Client: An arginine on one strand of the target meets three heavy-chain residues at once. The target is an HMA domain-containing protein from Bacteroidota, and the binder is an antibody Fv.

Target: MKRLILIMLICITNLAFGQINNKKIETVKIQTSAICDMCEDLIVQQNLAFEKGVRYAEMDLKTGVLTVNYRKDKTSVSHLRSLISSLGYRADSVKADSLAYENLHFCCKKPFEDEK

Starting design: VH: QVQLQQSDAELVKPGASVKISCKASGYDFEDKDMHWVKQKPEQGLEWIGYIIIFDGETKYNEKFKGKATLTADKSSSTAYMQLNSLTSEDSAVYFCKMNSLDYWGQGTTLTVSS VL: DIVMTQSQKFMSTSLGNRVSVTCKASQNVGSFLAWFQQKPGQSPKTLIYSASSRYSGVPDRFTGSGSGTDFTLTINNVQSEDLAEYFCQQRQSDPYTFGGGTKLEIK

A model of the two together, with the target as the first chain:
């Protein structure tokens, strides 16, 4: 009984966060099909950097993993994945838009990859 | 077009204060952070700190706590850095820089001279 | 604070050569390292972020490599417009410290 009261008291002290004027920021990693500098330029420099609520985005071209830091009150991981798909790239389980993929520069396409 | 336009060069006496401005255009000012960087002539760069525009939260390099104060005015899309108790060691070029893209202000030269 | 050391303050080379600018961190920064170019009288310009990712518009003769504590910016086929000072910056933890810079001179 006393240990349960102590645990609940610790949880109560953590609930004080609700009084902070805080717009939630979140960092997400999204696996993409990006493979070259032109992919990074299109996804990050031309699009995500100007996307509403995106504070920053960085791509690891070795893995195709995109790191996005964003405001949760302005956008969502679901929206970010859809944006990346609309540019012609896979984003986690979201397949690339077929028309956008076909319009990519050839260095952005995997010759033997069966993923769209 | 993203542009960061800084205020003009300043010549000030030791002990004074100065407020350097950085007016942003071409992006959603509230969505980004603003960093400030010091560069002394013939020397390297020093990171001063940043301000998170949407909530006003600041982070400072410990060397600049008490020296620099970072603020922003969302309505004018302008970030500010105030430098207090100026000495000759504060003579430098100061840059503002957006956190997510490679956009720098043009620099503001501060000369502290008696 | 994480100290970033660029042991070469000056480097001199000829057009078309390859040069390597090194940067050493006093502790592990993972891949959170950027390289900047600064030409005389100009603001710095990002060349490389995340240790090896080339920024938009940067020629492919600039390559970044390394992780942890040892990092290299390699400039292949040096051009006359590469006359500049080159800085590394760690972005792992604040304060986000810079290296002291390496001035590249072209004979």
């Amino acid at each position: 009984m006393k240990r349960l009261i102590l645990i609940m008291l610790i949880c109560i002290t953590n609930l004080a966060f609700g009084q902070i004027n805080n717009k939630k920021i979140e960092t997400v990693k999204i696996q993409t099909s990006a493979i070259c500098d032109m992919c990074e330029d299109l996804i990050v420099q031309q699009n995500l950097a100007f996307e509403k609520g995106v504070r920053y985005a960085e791509m690891d071209l070795k893995t195709g993993v995109l790191t996005v830091n964003y405001r949760k009150d302005k956008t969502s991981v679901s929206h970010l994945r859809s944006l990346i798909s609309s540019l012609g790239y896979r984003a986690d389980s979201v397949k690339a838009d077929s028309l956008a993929y076909e319009n990519l520069h050839f260095c952005c396409k995997k010759p033997f990859e069966d993923e769209k | 077009q993203v542009q960061l336009q800084q205020s003009d060069a300043e010549l000030v006496k030791p002990g004074a204060s100065v407020k350097i401005s950085c007016k942003a255009s071409g992006y959603d000012f509230e969505d980004k952070d603003m960093h400030w960087v010091k560069q002394k002539p013939e020397q390297g760069l020093e990171w001063i700190g940043y301000i998170i525009i949407f909530d006003g939260e600041t982070k400072y390099n410990e060397k600049f706590k008490g020296k620099a104060t970072l603020t922003a005015d969302k309505s004018s899309s302008t970030a500010y850095m105030q430098l207090n108790s100026l000495t000759s060691e504060d003579s430098a070029v100061y840059f503002c820089k957006m956190n997510s893209l490679d956009y720098w202000g043009q620099g503001t030269t501060l000369t502290v001279s008696s | 604070d994480i100290v970033m050391t660029q042991s070469q303050k000056f480097m001199s080379t000829s057009l078309g050569n390859r040069v390597s600018v090194t940067c050493k961190a006093s502790q592990n920064v993972g891949s959170f390292l950027a390289w900047f170019q600064q030409k005389p009288g100009q603001s710095p310009k990002t060349l490389i972020y995340s240790a090896s990712s080339r920024y938009s518009g940067v020629p492919d003769r600039f390559t970044g490599s390394g992780s942890g504590t040892d990092f290299t910016l390699t400039i292949n086929n040096v051009q006359s417009e590469d006359l500049a000072e080159y800085f590394c910056q760690q972005r792992q933890s604040d304060p986000y410290t810079f290296g002291g810079g390496t001035k590249l001179e072209i004979k």

Consultant: That is target Arg55, numbering sequentially along each chain. Heavy Asp33 forms a salt bridge with it, heavy Lys32 rests against it, and heavy Asn99 hydrogen-bonds to its backbone. Every structure and effect on binding here comes from computation, not experiment. Each mutant is compared with the template, the best design so far.

Client: Does heavy Phe54→Gly reduce the predicted affinity?

Consultant: Yes, sharply. This CDR-H2 ring lies against target Ile25 and Arg71, and without it no reliable complex emerges. Glycine probably leaves their nonpolar surfaces uncovered and loosens the loop.

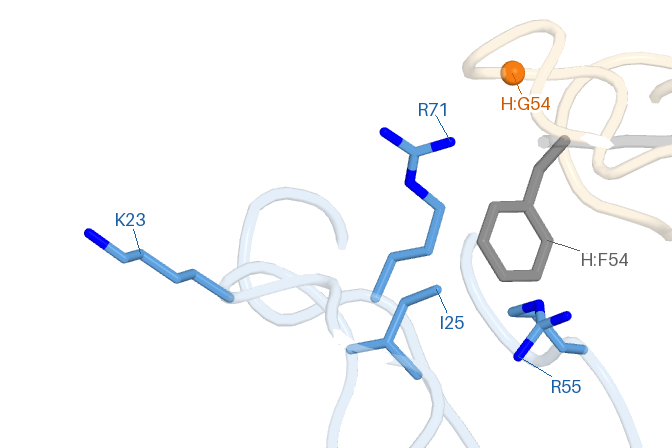
Heavy Phe54→Gly near target Ile25 and Arg71, with the old side chain gray, the new orange and target residues blue. Only one of the repeated predictions is pictured each time, with dashes for its possible hydrogen bonds; some don't hold up in repeat predictions, and the text doesn't count them.

Client: With heavy Tyr27→Pro + light Tyr49→Trp, would the complex be more or less stable?

Consultant: Far less stable, the prediction says, with no dependable docking. Heavy Tyr27 in CDR-H1 sits against target Phe50, while framework light Tyr49 hydrogen-bonds to target Glu40 and leans on Glu58. Proline removes a ring and tryptophan lacks the hydroxyl, so either could be responsible.

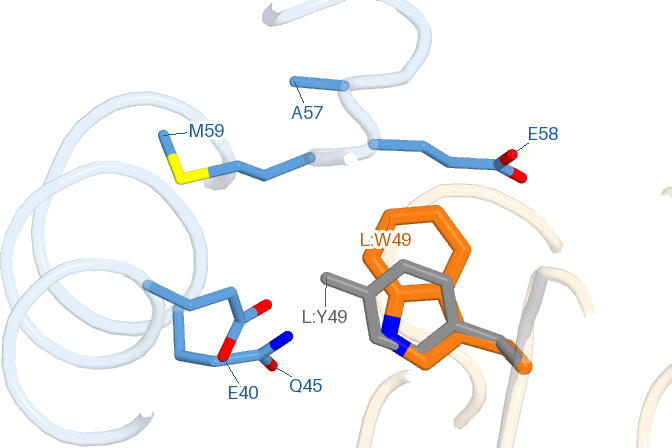
Light Tyr49→Trp laid onto the template's pose, near target Glu40 and Glu58.

Client: Is heavy Lys32→Tyr + light Tyr55→Ala an improvement?

Consultant: No, a large predicted regression, with the pose unresolved. Heavy Lys32 in CDR-H1 hydrogen-bonds to the backbone of target Ala49 and Val54, which a rigid ring may be unable to copy. Alanine also forfeits the bond from light Tyr55, in CDR-L2, to target Gln45.

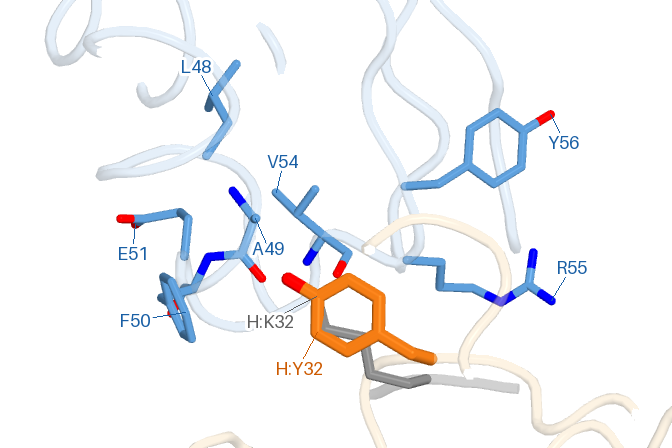
Heavy Lys32→Tyr laid onto the template's pose, near target Ala49, Val54 and Arg55.

Client: Is light Phe32→Ser + light Tyr55→Ile predicted to bind more strongly?

Consultant: Yes, it appears to, and it becomes the template. Light position 32, in CDR-L1, has no lasting contact either way, and light Ile55 only grazes target Gln45, so that hydrogen bond is dispensable. Nearby, light Tyr49 gains contact with target Met59, and light Ser53 bonds to the target's Leu61 backbone. CDR-L2 may simply settle better.

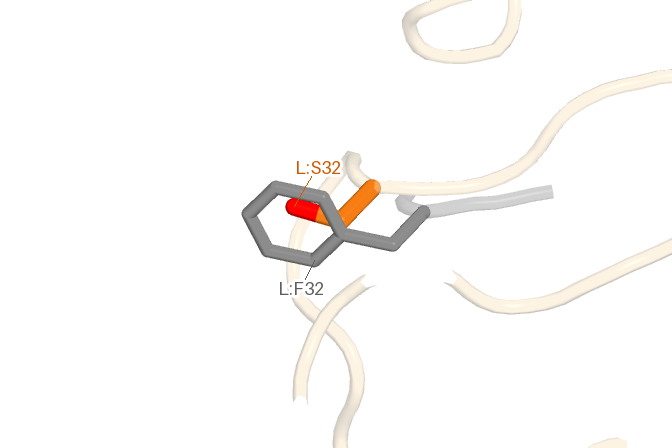
Light Phe32→Ser, with no target residue close enough to draw.

Client: Does light Ser50→Val + light Tyr96→Phe lower the modelled affinity?

Consultant: No, it raises it, and both edits are kept. Light Ser50 in CDR-L2 now hardly reaches the target, whereas valine nestles against target Glu58 and Asp60, perhaps filling a gap. Light position 96, in CDR-L3, makes no consistent contact before or after. Their contributions cannot be separated.

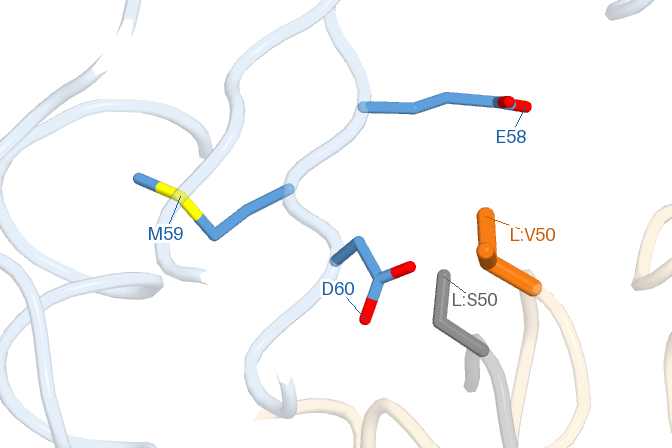
Light Ser50→Val beside target Glu58, Met59 and Asp60.

Client: Would light Tyr49→Lys + light Ser52→Gln make the complex more or less stable?

Consultant: Less stable, as computed. Lysine might seem suited to acidic neighbors, but it loses the tyrosine's hydrogen bonds to target Glu40 and the Met59 backbone, along with most of its packing. In CDR-L2, light Gln52 only brushes target Lys62, where serine fits closely. Shape seems to matter more than charge here.

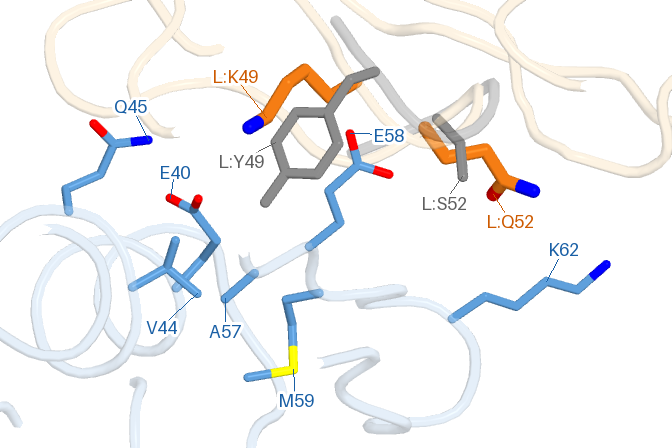
Light Tyr49→Lys + light Ser52→Gln near target Glu40, Glu58, Met59 and Lys62.

Client: Does heavy Tyr50→Leu improve binding?

Consultant: Yes, it is a predicted improvement and joins the template. Neither side chain at this CDR-H2 position holds onto the target, so the contacts do not explain the gain.

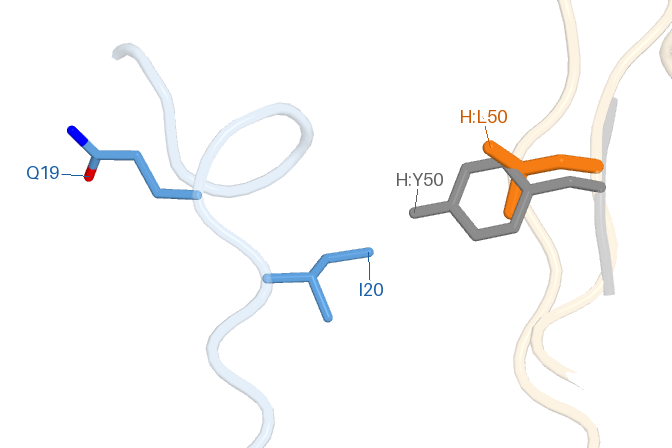
Heavy Tyr50→Leu near target Gln19 and Ile20.

Client: Is heavy Asp28→Leu + heavy Ser100→His + light Arg91→Gln expected to bind more strongly?

Consultant: Yes, it appears stronger, and all three carry forward. Heavy Leu28 in CDR-H1 trades a salt bridge with target Lys52 for packing. In CDR-H3, heavy Ser100 touches only target Tyr56, while histidine also reaches Ala49 and Ala57 and bonds to the latter's backbone. Light position 91, in CDR-L3, gives up a salt bridge with target Glu58 to lie against Phe17, with a hydrogen bond between their backbones.

The pose shifts too. Heavy His35 and Asn99 close around target Phe17, and heavy Ile52 meets target Ile20, although light Tyr49 loses its packing. Burying that hydrophobic target loop plausibly outweighs the losses, but no single edit can take the credit.

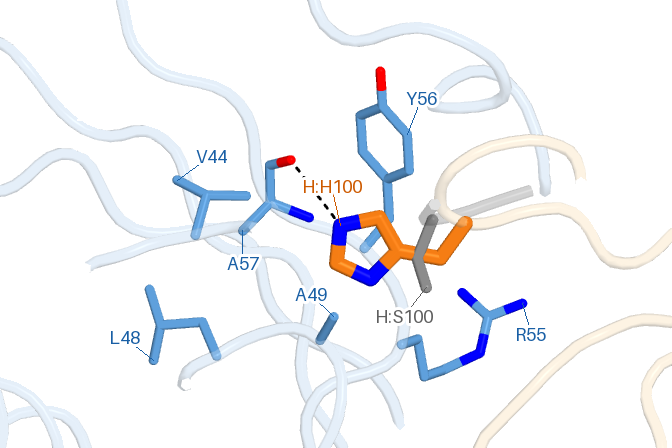
Heavy Ser100→His near target Ala49, Tyr56 and Ala57.

Client: Does heavy His100→Phe reduce the computed affinity?

Consultant: No, it leaves it about as is, and histidine stays. Phenylalanine adds contact with target Val44 and Leu48 but drops the hydrogen bond to Ala57, while heavy Leu101 leaves target Ala49. The gains and losses may cancel.

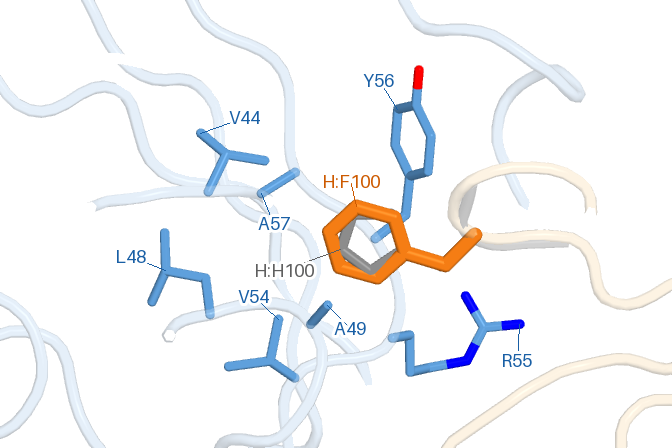
Heavy His100→Phe near target Val44, Leu48 and Ala57.

Client: Would heavy Asp31→Met + light Tyr49→Asn leave the complex more or less stable?

Consultant: Much less stable in the model, with no trustworthy pose. Heavy Asp31 in CDR-H1 pairs with target Arg71 and bonds to the Gly53 backbone, roles methionine suits poorly. Asparagine may also be too short to reach target Glu40 as light Tyr49 does.

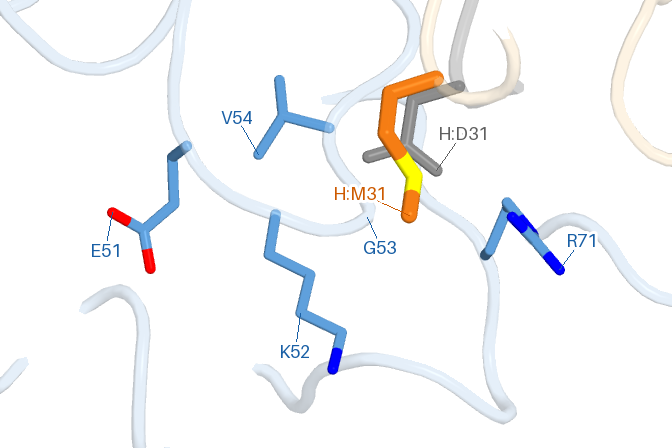
Heavy Asp31→Met laid onto the template's pose, near target Gly53 and Arg71.

Client: Does heavy Asp102→Phe represent an improvement?

Consultant: No, a predicted regression. This CDR-H3 aspartate only skims target Phe17. The new ring lands on target Gln45 and the pose moves, parting heavy His35, Ile52 and Asp55 from target Phe17, Ile20 and Asn22, respectively. The added contact seems to cost the grip on that loop.

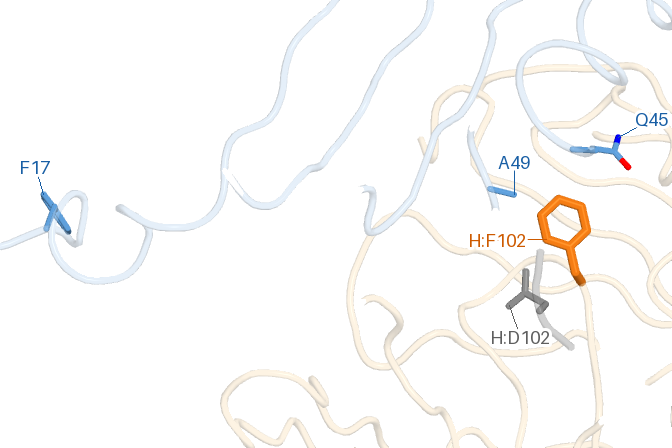
Heavy Asp102→Phe near target Phe17, Gln45 and Ala49.

Client: Is heavy Asp31→His + heavy Asp55→Tyr predicted to bind more strongly?

Consultant: No, it appears far weaker, and its placement is uncertain. Histidine removes the negative charge facing target Arg71, while tyrosine replaces a CDR-H2 aspartate that hydrogen-bonds to target Asn22. Either might be the cause.

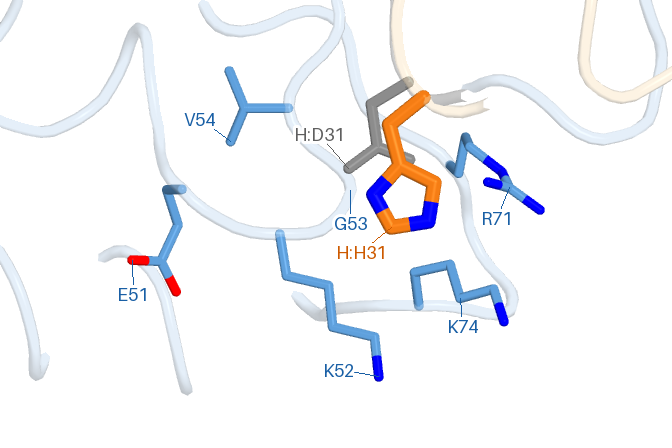
Heavy Asp31→His laid onto the template's pose, near target Gly53 and Arg71.

Client: Does heavy Asp55→Gln reduce the expected affinity?

Consultant: No, it is essentially unchanged, as is the template. Glutamine keeps the hydrogen bond to target Asn22, suggesting that a neutral polar group is enough.

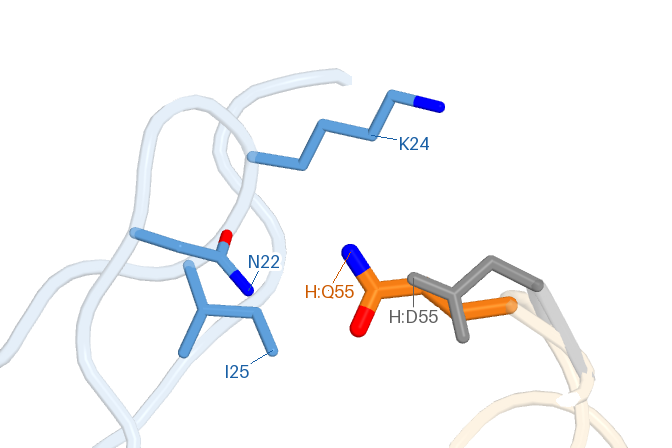
Heavy Asp55→Gln beside target Asn22, Lys24 and Ile25.

Client: With heavy Asp31→Lys + light Ser53→Phe + light Ser56→Asn, is the complex more or less stable?

Consultant: Far less stable, by prediction, with no convincing pose. Lysine puts a positive charge near target Arg71. In CDR-L2, a bulky ring replaces light Ser53, which scarcely touches the target, and light Ser56's bond to target Asp41 is put at risk. Each mutant lacking heavy Asp31 fares badly, which implicates it, though it never changes alone.

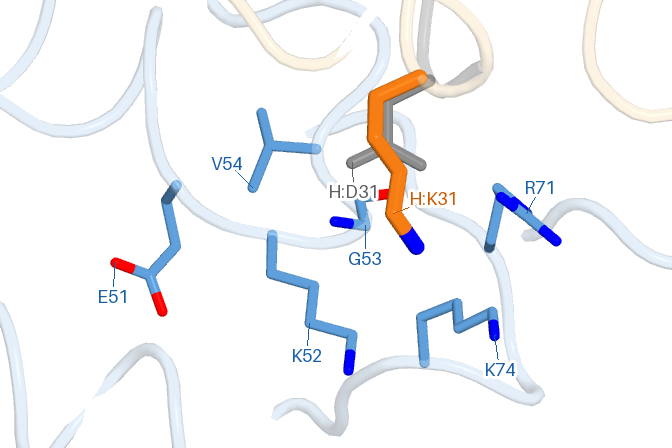
Heavy Asp31→Lys laid onto the template's pose, near target Lys52, Gly53 and Arg71.

Client: Is heavy Glu30→Gln + light Gly30→Glu an improvement?

Consultant: No, predicted binding is neither better nor worse, so neither is kept. Heavy position 30, in CDR-H1, loses its salt bridge with target Arg71, and light Glu30 in CDR-L1 just reaches target Asn14. Heavy Lys59 gains a bond to the target's Gln19 backbone. That may compensate, or heavy Asp31 may be partner enough for the arginine.

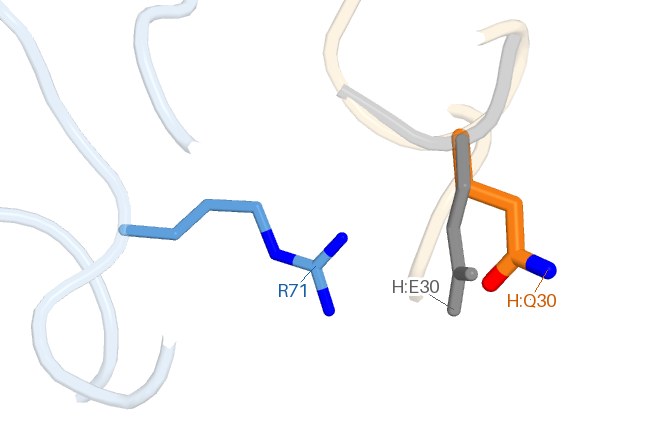
Heavy Glu30→Gln beside target Arg71.

Client: Is heavy Asp102→Ser + light Ser53→Gly + light Phe96→Ile expected to bind more strongly?

Consultant: No, it appears weaker. The first two edits remove only marginal contacts, but light Phe96 now lies against target Phe17 and isoleucine does not. Heavy His35 and Asn99 also release that residue, and heavy Ile52 releases target Ile20. The looser hold on the loop probably explains the decline, whichever edit causes it.

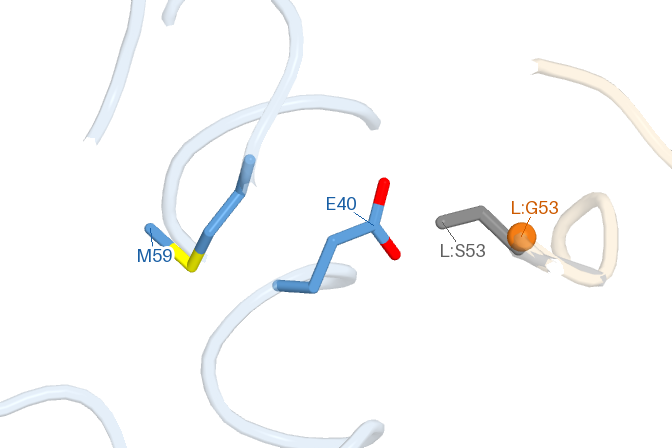
Light Ser53→Gly near target Glu40 and Met59.

Client: Does heavy Glu57→Leu + heavy His100→Trp reduce the modelled affinity?

Consultant: No, it stays comparable, and the template stands. Tryptophan keeps the bond to target Ala57 and spreads onto Val44, Leu48, Val54 and Arg55. However, leucine in CDR-H2 loses a hydrogen bond to target Asn22, while heavy Asn99 and Leu101 lose contact with target Phe17 and Ala49. Broader packing brings no net gain in this pairing.

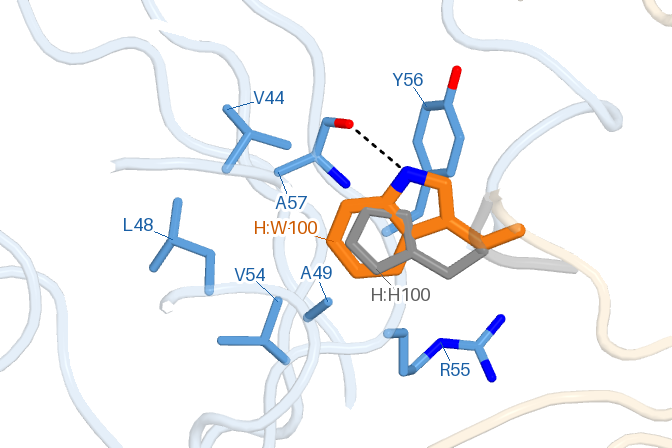
Heavy His100→Trp near target Val44, Leu48, Tyr56 and Ala57.

Client: Which design comes out best overall?

Consultant: The current template, which is predicted to bind far better than the start, with a confidently modelled interface. It carries heavy Asp28→Leu + Tyr50→Leu + Ser100→His and light Phe32→Ser + Ser50→Val + Tyr55→Ile + Arg91→Gln + Tyr96→Phe.

Final design: VH: QVQLQQSDAELVKPGASVKISCKASGYLFEDKDMHWVKQKPEQGLEWIGLIIIFDGETKYNEKFKGKATLTADKSSSTAYMQLNSLTSEDSAVYFCKMNHLDYWGQGTTLTVSS VL: DIVMTQSQKFMSTSLGNRVSVTCKASQNVGSSLAWFQQKPGQSPKTLIYVASSRISGVPDRFTGSGSGTDFTLTINNVQSEDLAEYFCQQQQSDPFTFGGGTKLEIK

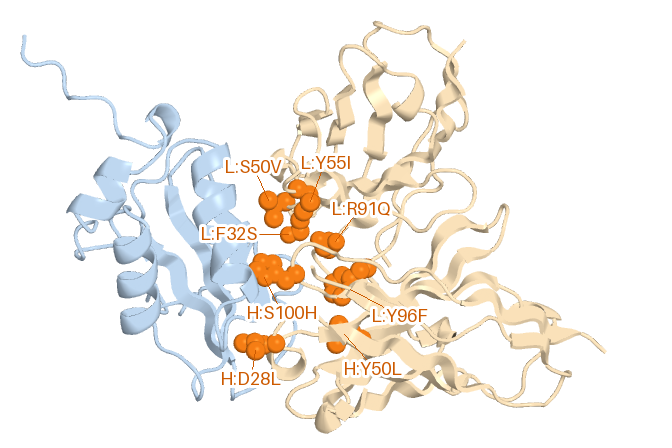
The whole final complex, with the target pale blue, the binder pale orange and side chains that differ from the start as orange spheres.

Client: What does this target want from a binder?

Consultant: The predictions favor a ring at heavy 54 against target Ile25 and Arg71, and an acid at heavy 31 facing that arginine. They also favor enclosing target Phe17 with heavy His35, heavy Asn99, light Gln91 and light Phe96. Heavy Lys32 and Asp33 hold the region around target Arg55, and light Tyr49 supplies a hydroxyl to target Glu40, though none is tested alone. Heavy 100 accepts several rings, and heavy 55 accepts aspartate or glutamine.

The models argue against glycine at heavy 54, against changing heavy Asp102 to something bulky, and against combinations that replace heavy Asp31 or light Tyr49. An extra contact is unlikely to pay if it pulls the binder off the target's Phe17 loop.